Scientist: How does a small binder grip a site where oily side chains, methionines and aromatics among them, lie beside a rim of acidic ones? The target is an HPt domain-containing protein from Spirosoma.

Target sequence: MTNVARELRVTGAGGGDPTERYQLLDIQFLTELYGDDKEYAACMLETFVDSVLPEFAVIHEQIQAQRWADVHPAIHKLRPTVLMVGLTHLEASLILLESLLFKQDQADRINAIWQDFYTTLQSQHPLLEAEWQRYLTTPNL

Starting 65-residue minibinder: MSARELFKKYFPDGDFLGWFVFSSFVRRPGITEEQADAFLEKLKPLLSKRKYKNLKKLKKEALKQ

In silico complex, binder last:
């Protein structure tokens, strides 16, 4: 957290290049959803961190325990929140997981897809956080 | 009335997505009803018809208090 705040003060004298592409965030979708209201986007991102990320850790435990009946409703309830913070490519993984959870003998595919999703969310968190800060501090064109 | 009490009035059995959207409203100081309505219209395709209607009512009551 402090490195991101210091980086913004040091590099944020005019913000980042507004035409620079983002690796994780769907900026077109975020701009369509929030428009110029970056303050509201910040509130949604804060709520995601506070309330949604802990739920993914719970789902991880449920998948490790093969509690499929608990996993499906948990993924279903969280799926739209992933879109609302600009992670449109990750939502596709959750849609696929929901479809597999209704089928028999899919545990290996479910584990593989979930592990990729969860590892991406965890290992890419510093980049995701930097991209969120960049989006929130960069005016839309 | 507290934000949680107001939320329970419209979502008595709870609803994670409803709470996620509503708590984001209450975190945004100075949000106008026009801003909140515009945002809910953008969210409408992501919400069930019932959740959308209840969130509209909840938003309206929260901004008048």
């Amino acid at each position: 957290m402090t490195n991101v705040a210091r980086e913004l003060r040091v590099t944020g004298a005019g913000g980042g290049d507004p035409t620079e592409r983002y690796q994780l965030l769907d900026i077109q979708f975020l701009t369509e959803l929030y428009g110029d209201d970056k303050e509201y986007a910040a509130c949604m991102l804060e709520t995601f961190v506070d309330s949604v990320l802990p739920e993914f850790a719970v789902i991880h435990e449920q998948i490790q325990a093969q509690r499929w009946a608990d996993v499906h409703p948990a993924i279903h309830k969280l799926r739209p929140t992933v879109l609302m913070v600009g992670l449109t490519h990750l939502e596709a993984s959750l849609i696929l997981l929901e479809s597999l959870l209704f089928k028999q003998d899919q545990a290996d595919r479910i584990n593989a897809i979930w592990q990729d999703f969860y590892t991406t969310l965890q290992s890419q968190h510093p980049l995701l956080e930097a991209e969120w800060q960049r989006y929130l501090t960069t005016p839309n064109l | 009335m507290s934000a949680r009490e107001l939320f329970k009035k419209y979502f008595p059995d709870g609803d994670f997505l409803g709470w996620f959207v509503f708590s984001s409203f209450v975190r945004r100081p100075g949000i106008t009803e026009e801003q909140a309505d515009a945002f809910l219209e953008k969210l409408k395709p992501l919400l069930s018809k019932r959740k959308y209607k209840n969130l509209k009512k909840l938003k309206k009551e929260a901004l008048k208090q």

Colleague: It has to cover the nonpolar surface while leaving the polar groups with partners or water. Every structure and binding effect here is computed, and none is measured. At the start, the binder's second helix lays Phe16, Leu17 and Phe20 against the target, with Phe20 among target Met44, Phe48, Val52 and Met84. The following loop meets the acidic rim, and the third helix covers target Leu33 and Tyr34. Each candidate edits the baseline, the best binder so far, and is compared with it.

Scientist: What does K42R do?

Colleague: It is predicted to be neutral, so the baseline stays. In the third helix, Lys42 hydrogen-bonds to the backbone of target Glu32, whereas arginine rests against target Leu33. The charge is kept, and one contact seems to make up for the other.

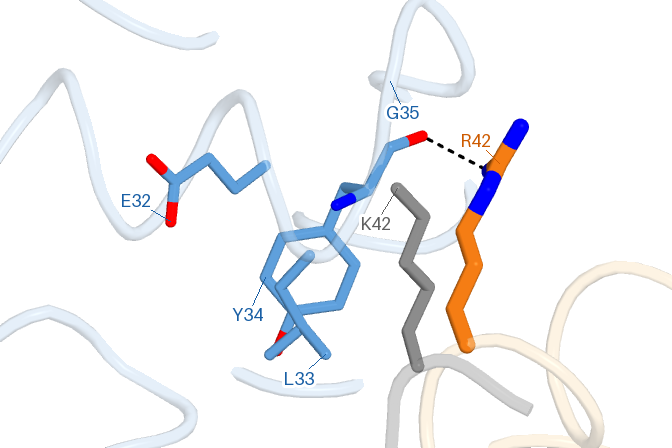
K42R near target Glu32, Leu33, Tyr34 and Gly35, with the old side chain gray, the new one orange and the target's residues blue. Throughout, dashed lines are the polar contacts of just the one model drawn; the text counts only contacts that most of the models share.

Scientist: And R28I, in the loop?

Colleague: That is expected to reduce affinity, and it is dropped. Arg28 forms a salt bridge with target Asp37 and lies along Glu39, Tyr40 and Cys43. The isoleucine candidate cannot be placed reliably, perhaps because a short, branched hydrocarbon offers the aspartate no partner.

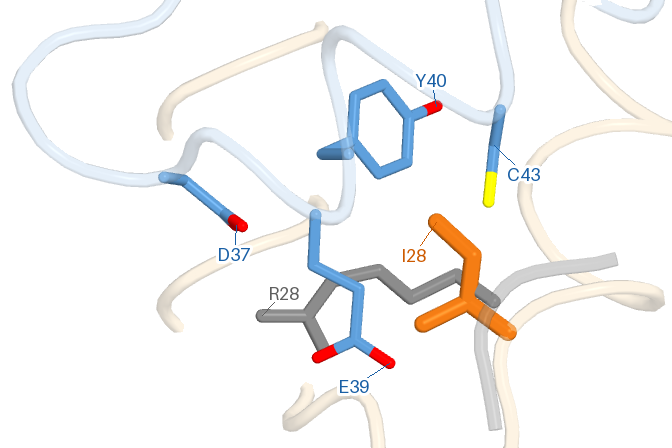
R28I overlaid on the earlier pose, beside target Asp37, Glu39, Tyr40 and Cys43.

Scientist: What about F16Y/R28Y/F39Q?

Colleague: Computed binding goes up sharply, making this the baseline. Tyr16 keeps the phenylalanine's contacts with target Val52, Lys77 and Leu78, trading Ser51 and Glu55 for Thr81. Tyr28 replaces the salt bridge to target Asp37 with a hydrogen bond and still covers Glu39, Tyr40 and Cys43. Gln39, in the third helix, keeps target Tyr34 and Tyr40 but gives up Leu33 and Met44. Each edit adds an uncharged polar group, which may suit the patch's edges, but none can be credited alone.

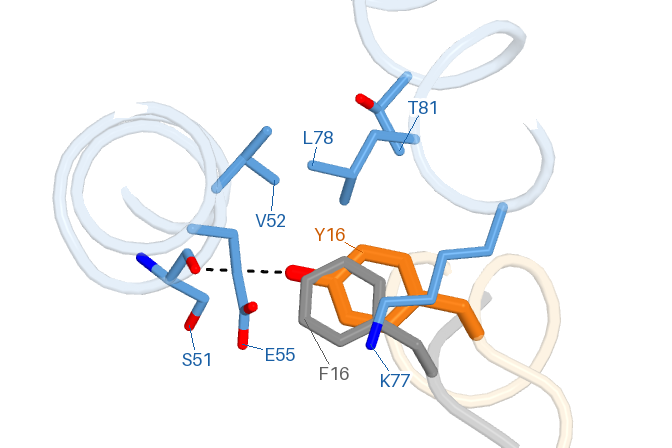
F16Y among target Ser51, Val52, Glu55, Lys77, Leu78 and Thr81.

Scientist: How does F25M/Y28I/L46K fare?

Colleague: The predicted effect is strongly negative, and no dependable binding arrangement emerges. In the baseline, Phe25 touches target Tyr40, Tyr28 bonds to target Asp37, and Leu46 meets target Phe29 and Leu33. Removing both rings or putting a charge against that oily surface could be responsible.

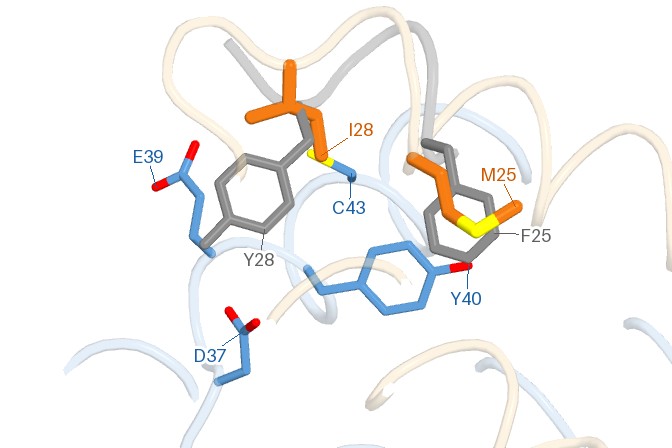
Y28I and F25M overlaid on the earlier pose, near target Asp37, Glu39, Tyr40 and Cys43.

Scientist: And F25H/P29N/K42Y?

Colleague: It is predicted to be highly damaging, with the binder's position left uncertain. Phe25, beside target Tyr40, becomes more polar. Pro29, which only grazes target Glu39, no longer stiffens the loop. A bulky ring replaces Lys42, which now lies against target Leu33 and Tyr34. The effects cannot be separated.

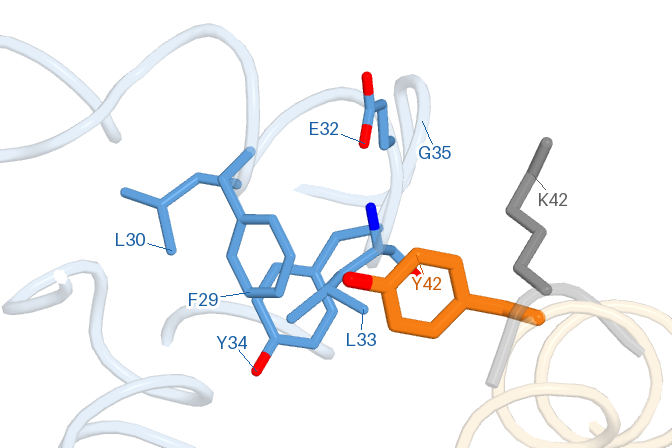
K42Y overlaid on the earlier pose, near target Phe29, Leu30, Glu32, Leu33, Tyr34 and Gly35.

Scientist: What happens with Y28K?

Colleague: Computed binding goes down steeply, and the candidate has no trustworthy placement. Lysine could in principle pair with target Asp37, but its flexible chain probably cannot replace the tyrosine ring against target Glu39, Tyr40 and Cys43.

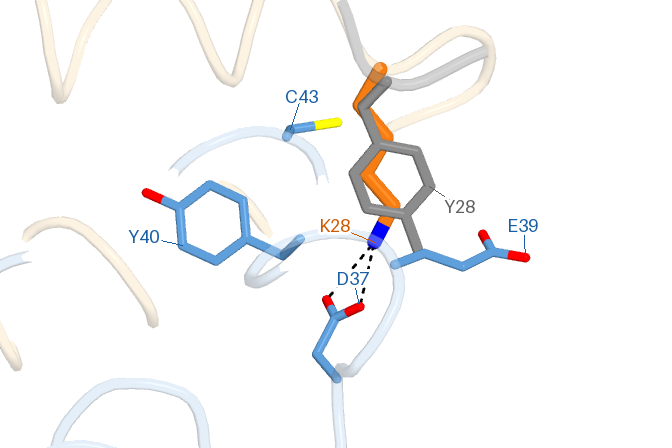
Y28K beside target Asp37, Glu39, Tyr40 and Cys43.

Scientist: What comes of F7M/S24A/Y28R?

Colleague: The combination is expected to reduce affinity greatly. The binder shifts, and Arg28 merely brushes target Asp37. Ala24, in the second helix, keeps only target Tyr40, losing the serine's contacts with Cys43 and Met44 and its hydrogen bond to Thr47. Binder Arg27 also loses its hold on target Thr47 and a contact with Glu46. Position 7, in the first helix, makes no lasting target contact either way. This candidate cannot tell us which edit is responsible.

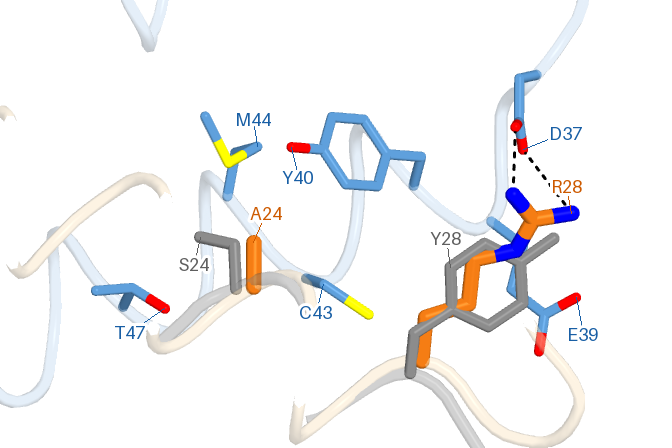
Y28R and S24A near target Asp37, Glu39, Tyr40, Cys43, Met44 and Thr47.

Scientist: And S24A by itself?

Colleague: It is predicted to be beneficial and joins the baseline. Alanine keeps the serine's contacts with target Tyr40, Cys43 and Met44, although the hydrogen bond to Thr47 goes, as does a contact between binder Arg27 and target Asp50. Alanine favors helices and costs less to bury than a hydroxyl, which may outweigh those losses. That points away from S24A as the trouble in the previous combination.

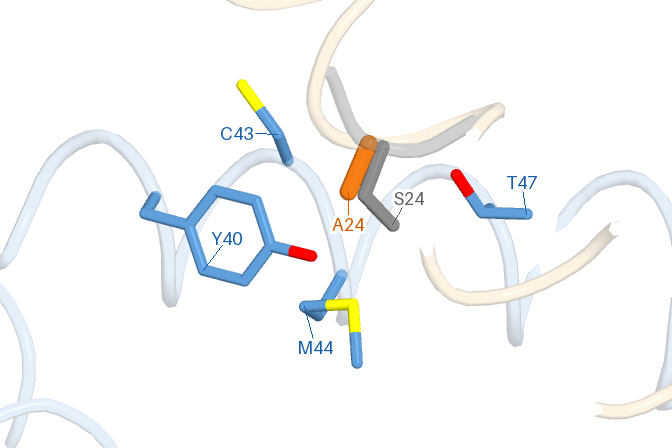
S24A against target Tyr40, Cys43, Met44 and Thr47.

Scientist: What does L43M do in the third helix?

Colleague: The predicted effect is negative, and large. Leucine touches target Leu33 and Tyr40, while methionine touches Leu33, Tyr34 and Met84. The second helix's contacts change too: Tyr16 leaves target Val52, Trp19 swaps close contact with target Thr47 and Ser51 for a hydrogen bond to Ser51, and Ser23 bonds to target Thr47. Leucine's shape may help seat both helices.

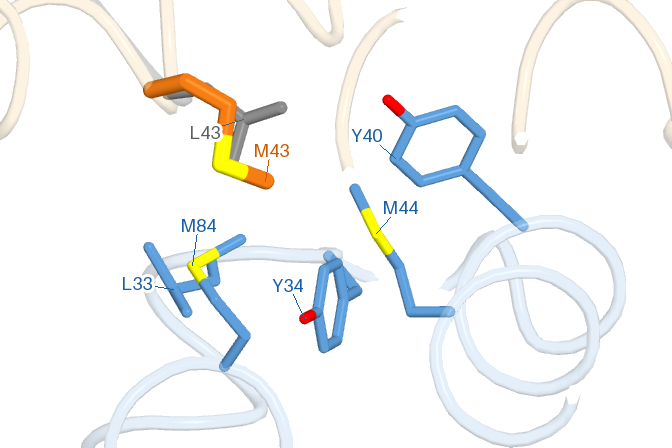
L43M among target Leu33, Tyr34, Tyr40, Met44 and Met84.

Scientist: How about Y28R alone?

Colleague: It is predicted to be strongly deleterious. Arginine makes salt bridges with target Asp37 and Glu39 and still touches Tyr40, but loses Cys43. Exposed salt bridges compete with water, so they may be worth less than a rigid ring carrying a hydrogen bond. This supports a role for Tyr28 in the earlier gain.

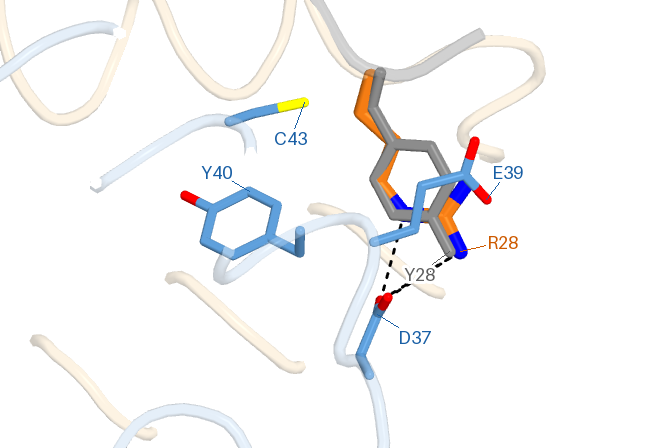
Y28R facing target Asp37, Glu39, Tyr40 and Cys43.

Scientist: And K42S?

Colleague: Computed binding goes down a long way, with no reliable model of the complex. Lys42 lies against target Leu33 and Tyr34, and serine may simply be too short to reach them.

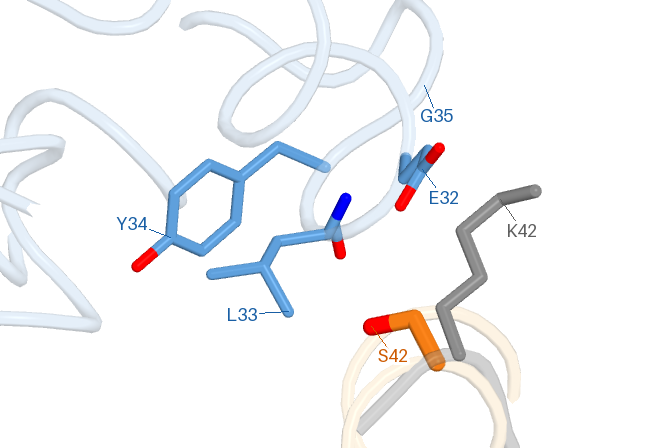
K42S overlaid on the earlier pose, near target Glu32, Leu33, Tyr34 and Gly35.

Scientist: What about L17P/F20L/L43M?

Colleague: This is predicted to be severely damaging. Pro17 still touches target Pro80 and Met84, though proline can strain a helix. Leu20 keeps the phenylalanine's neighbors except target Val52. Met43 trades target Tyr40 for Tyr34, Met44 and Met84, while binder Tyr16 and Trp19 lose contacts. L43M alone already brings a large predicted loss, so the other edits cannot be judged.

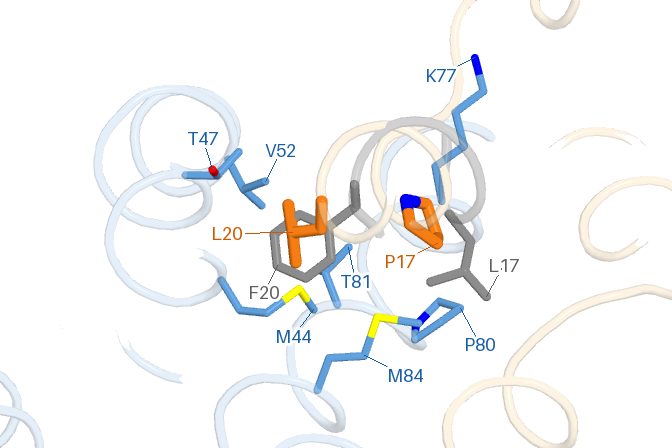
F20L and L17P near target Met44, Thr47, Val52, Lys77, Pro80, Thr81 and Met84.

Scientist: What is the outcome for L43F?

Colleague: It is expected to reduce affinity substantially, and the binder finds no convincing position. Phenylalanine is hydrophobic too, but its broad ring may not fit where leucine meets target Leu33 and Tyr40.

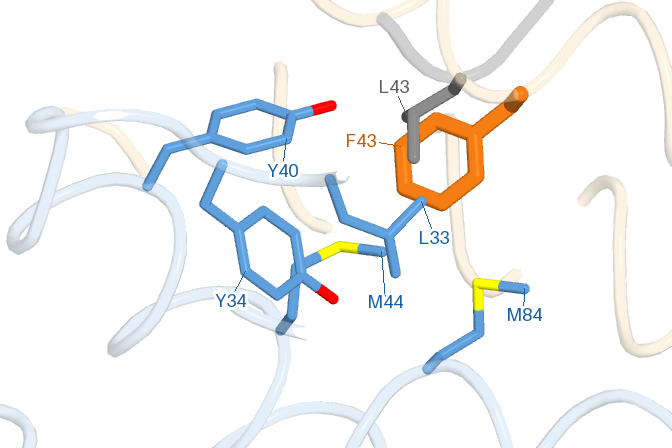
L43F among target Leu33, Tyr34, Tyr40, Met44 and Met84.

Scientist: And L17V/A24S/Q39E?

Colleague: The predicted effect is heavily negative, leaving the new contacts undetermined. Valine shortens the side chain facing target Pro80 and Met84, and serine undoes the favorable alanine. Gln39 in this baseline hydrogen-bonds to the backbone of target Leu33, whereas glutamate has no side-chain donor and brings negative charge toward an acidic region. Any of these could contribute.

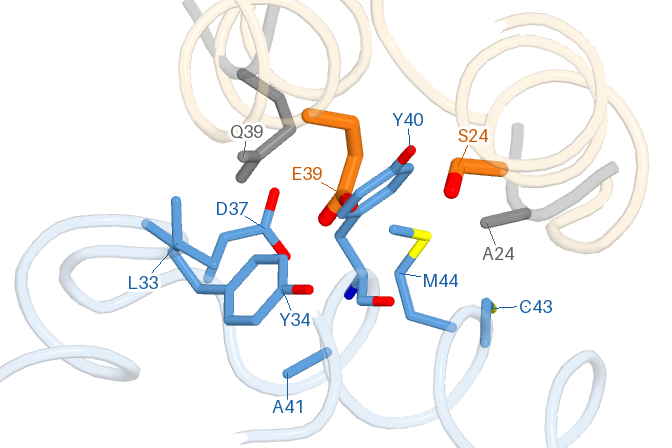
A24S and Q39E overlaid on the earlier pose, near target Leu33, Tyr34, Asp37, Tyr40, Ala41, Cys43 and Met44.

Scientist: What does L43Q give?

Colleague: Computed binding goes down markedly, and the placement is again unreliable. Glutamine puts a polar amide where leucine meets target Leu33 and Tyr40. With methionine and phenylalanine also disfavored, the position seems to need both leucine's shape and its nonpolar character.

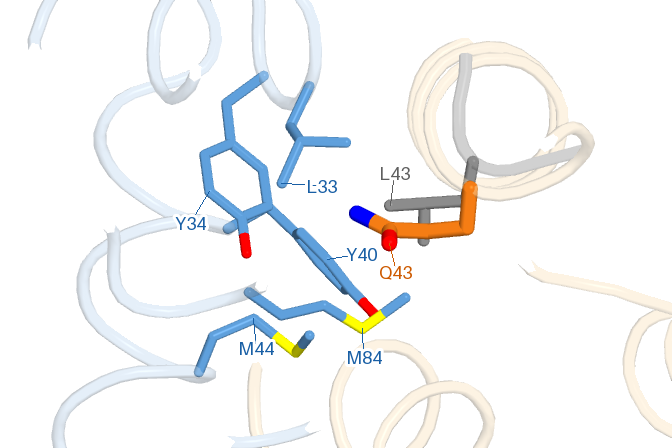
L43Q among target Leu33, Tyr34, Tyr40, Met44 and Met84.

Scientist: How does K42N compare?

Colleague: It is predicted to be tolerated, with no real change, so the baseline keeps lysine. Asparagine loses target Tyr34 but still touches Leu33 and hydrogen-bonds to its backbone. Binder Gln39 moves its own backbone bond from target Leu33 to Tyr34. Positive charge appears dispensable here if the side chain can still engage the target's backbone.

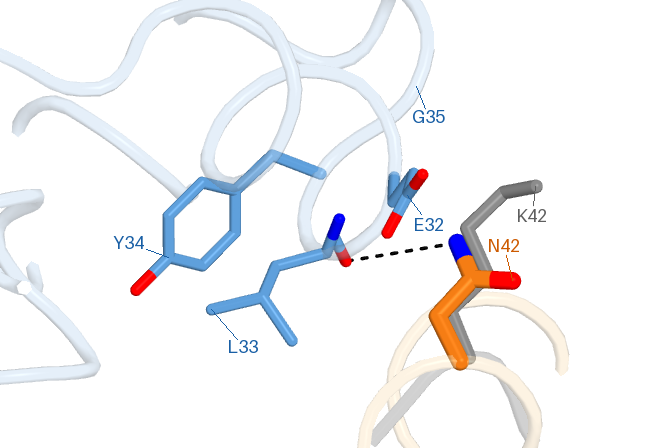
K42N beside target Glu32, Leu33, Tyr34 and Gly35.

Scientist: And Y28F?

Colleague: It is predicted to be very deleterious, with no well-defined complex. Only the hydroxyl is removed, the group that hydrogen-bonds to target Asp37. Together with the lysine and arginine results, this suggests that the ring and the hydroxyl are needed together.

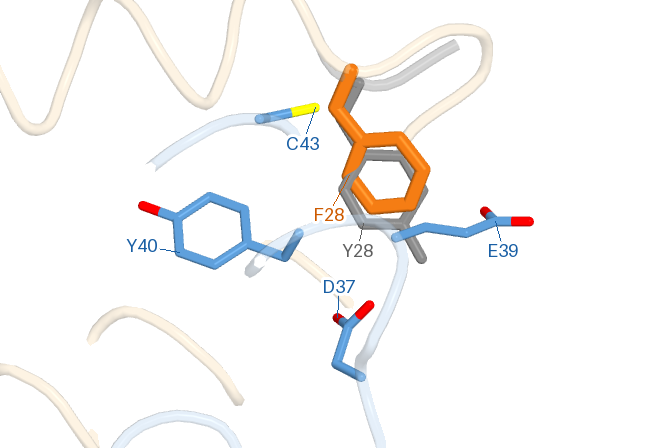
Y28F facing target Asp37, Glu39, Tyr40 and Cys43.

Scientist: What does K42R do on the present baseline?

Colleague: Here it is expected to enhance affinity, and it is kept. Arginine retains the lysine's contacts with target Leu33 and Tyr34, reaches Gly35 and hydrogen-bonds to the Tyr34 backbone. The same edit is predicted to be neutral on the starting design, so its value depends on context. Perhaps having Gln39 nearby instead of phenylalanine opens the way.

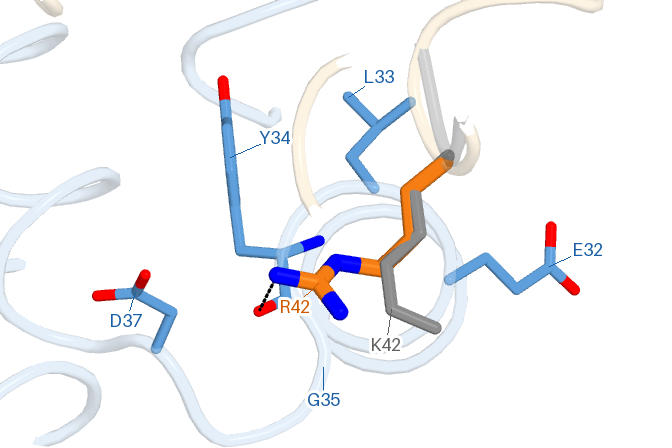
K42R against target Glu32, Leu33, Tyr34, Gly35 and Asp37.

Scientist: And A24W?

Colleague: The predicted effect is strongly negative, and the candidate cannot be positioned with confidence. Ala24 already sits close to target Tyr40, Cys43 and Met44, probably leaving no room for an indole ring.

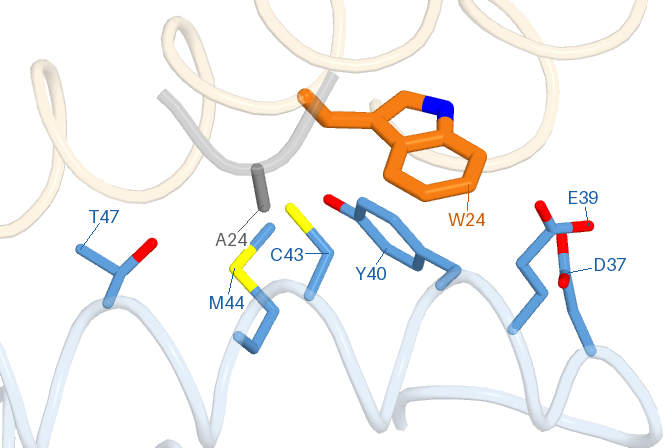
A24W near target Asp37, Glu39, Tyr40, Cys43, Met44 and Thr47.

Scientist: Which design comes out best overall?

Colleague: The one carrying F16Y/S24A/R28Y/F39Q/K42R. Its computed binding is far better than the starting design's, and its interface is predicted with confidence.

Final sequence: MSARELFKKYFPDGDYLGWFVFSAFVRYPGITEEQADAQLERLKPLLSKRKYKNLKKLKKEALKQ

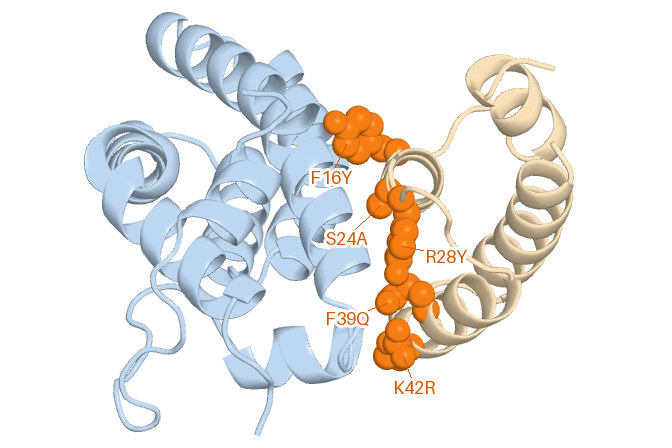
The final complex, with the target pale blue, the binder pale orange and the side chains that differ from the start as orange spheres.

Scientist: So what does this target want from a binder?

Colleague: The predictions favor a nonpolar center with well-placed hydrogen-bond donors around it. On the binder's second helix, Phe20 sits among target Met44, Phe48, Val52 and Met84, and Leu17 covers target Pro80 and Met84. In the final model, Tyr16 bonds to target Glu55, and Arg27 pairs with target Glu46 and Asp50. On the third helix, Gln39 bonds to the backbone of target Leu33, and Leu46 covers target Phe29, Leu33 and Met84. None of those binder positions is tested by a single edit.

The firmer preferences are a small, nonpolar alanine at binder position 24, tyrosine at 28 to cover target Tyr40 and bond to Asp37, and leucine at 43. Position 42 favors a side chain that reaches target Leu33 and the nearby backbone, with arginine best in this setting. The predictions argue against bulk at 24, serine at 42, methionine, phenylalanine or glutamine at 43, and giving up Tyr28 for either a bare ring or a positive charge, however acidic its neighbors are.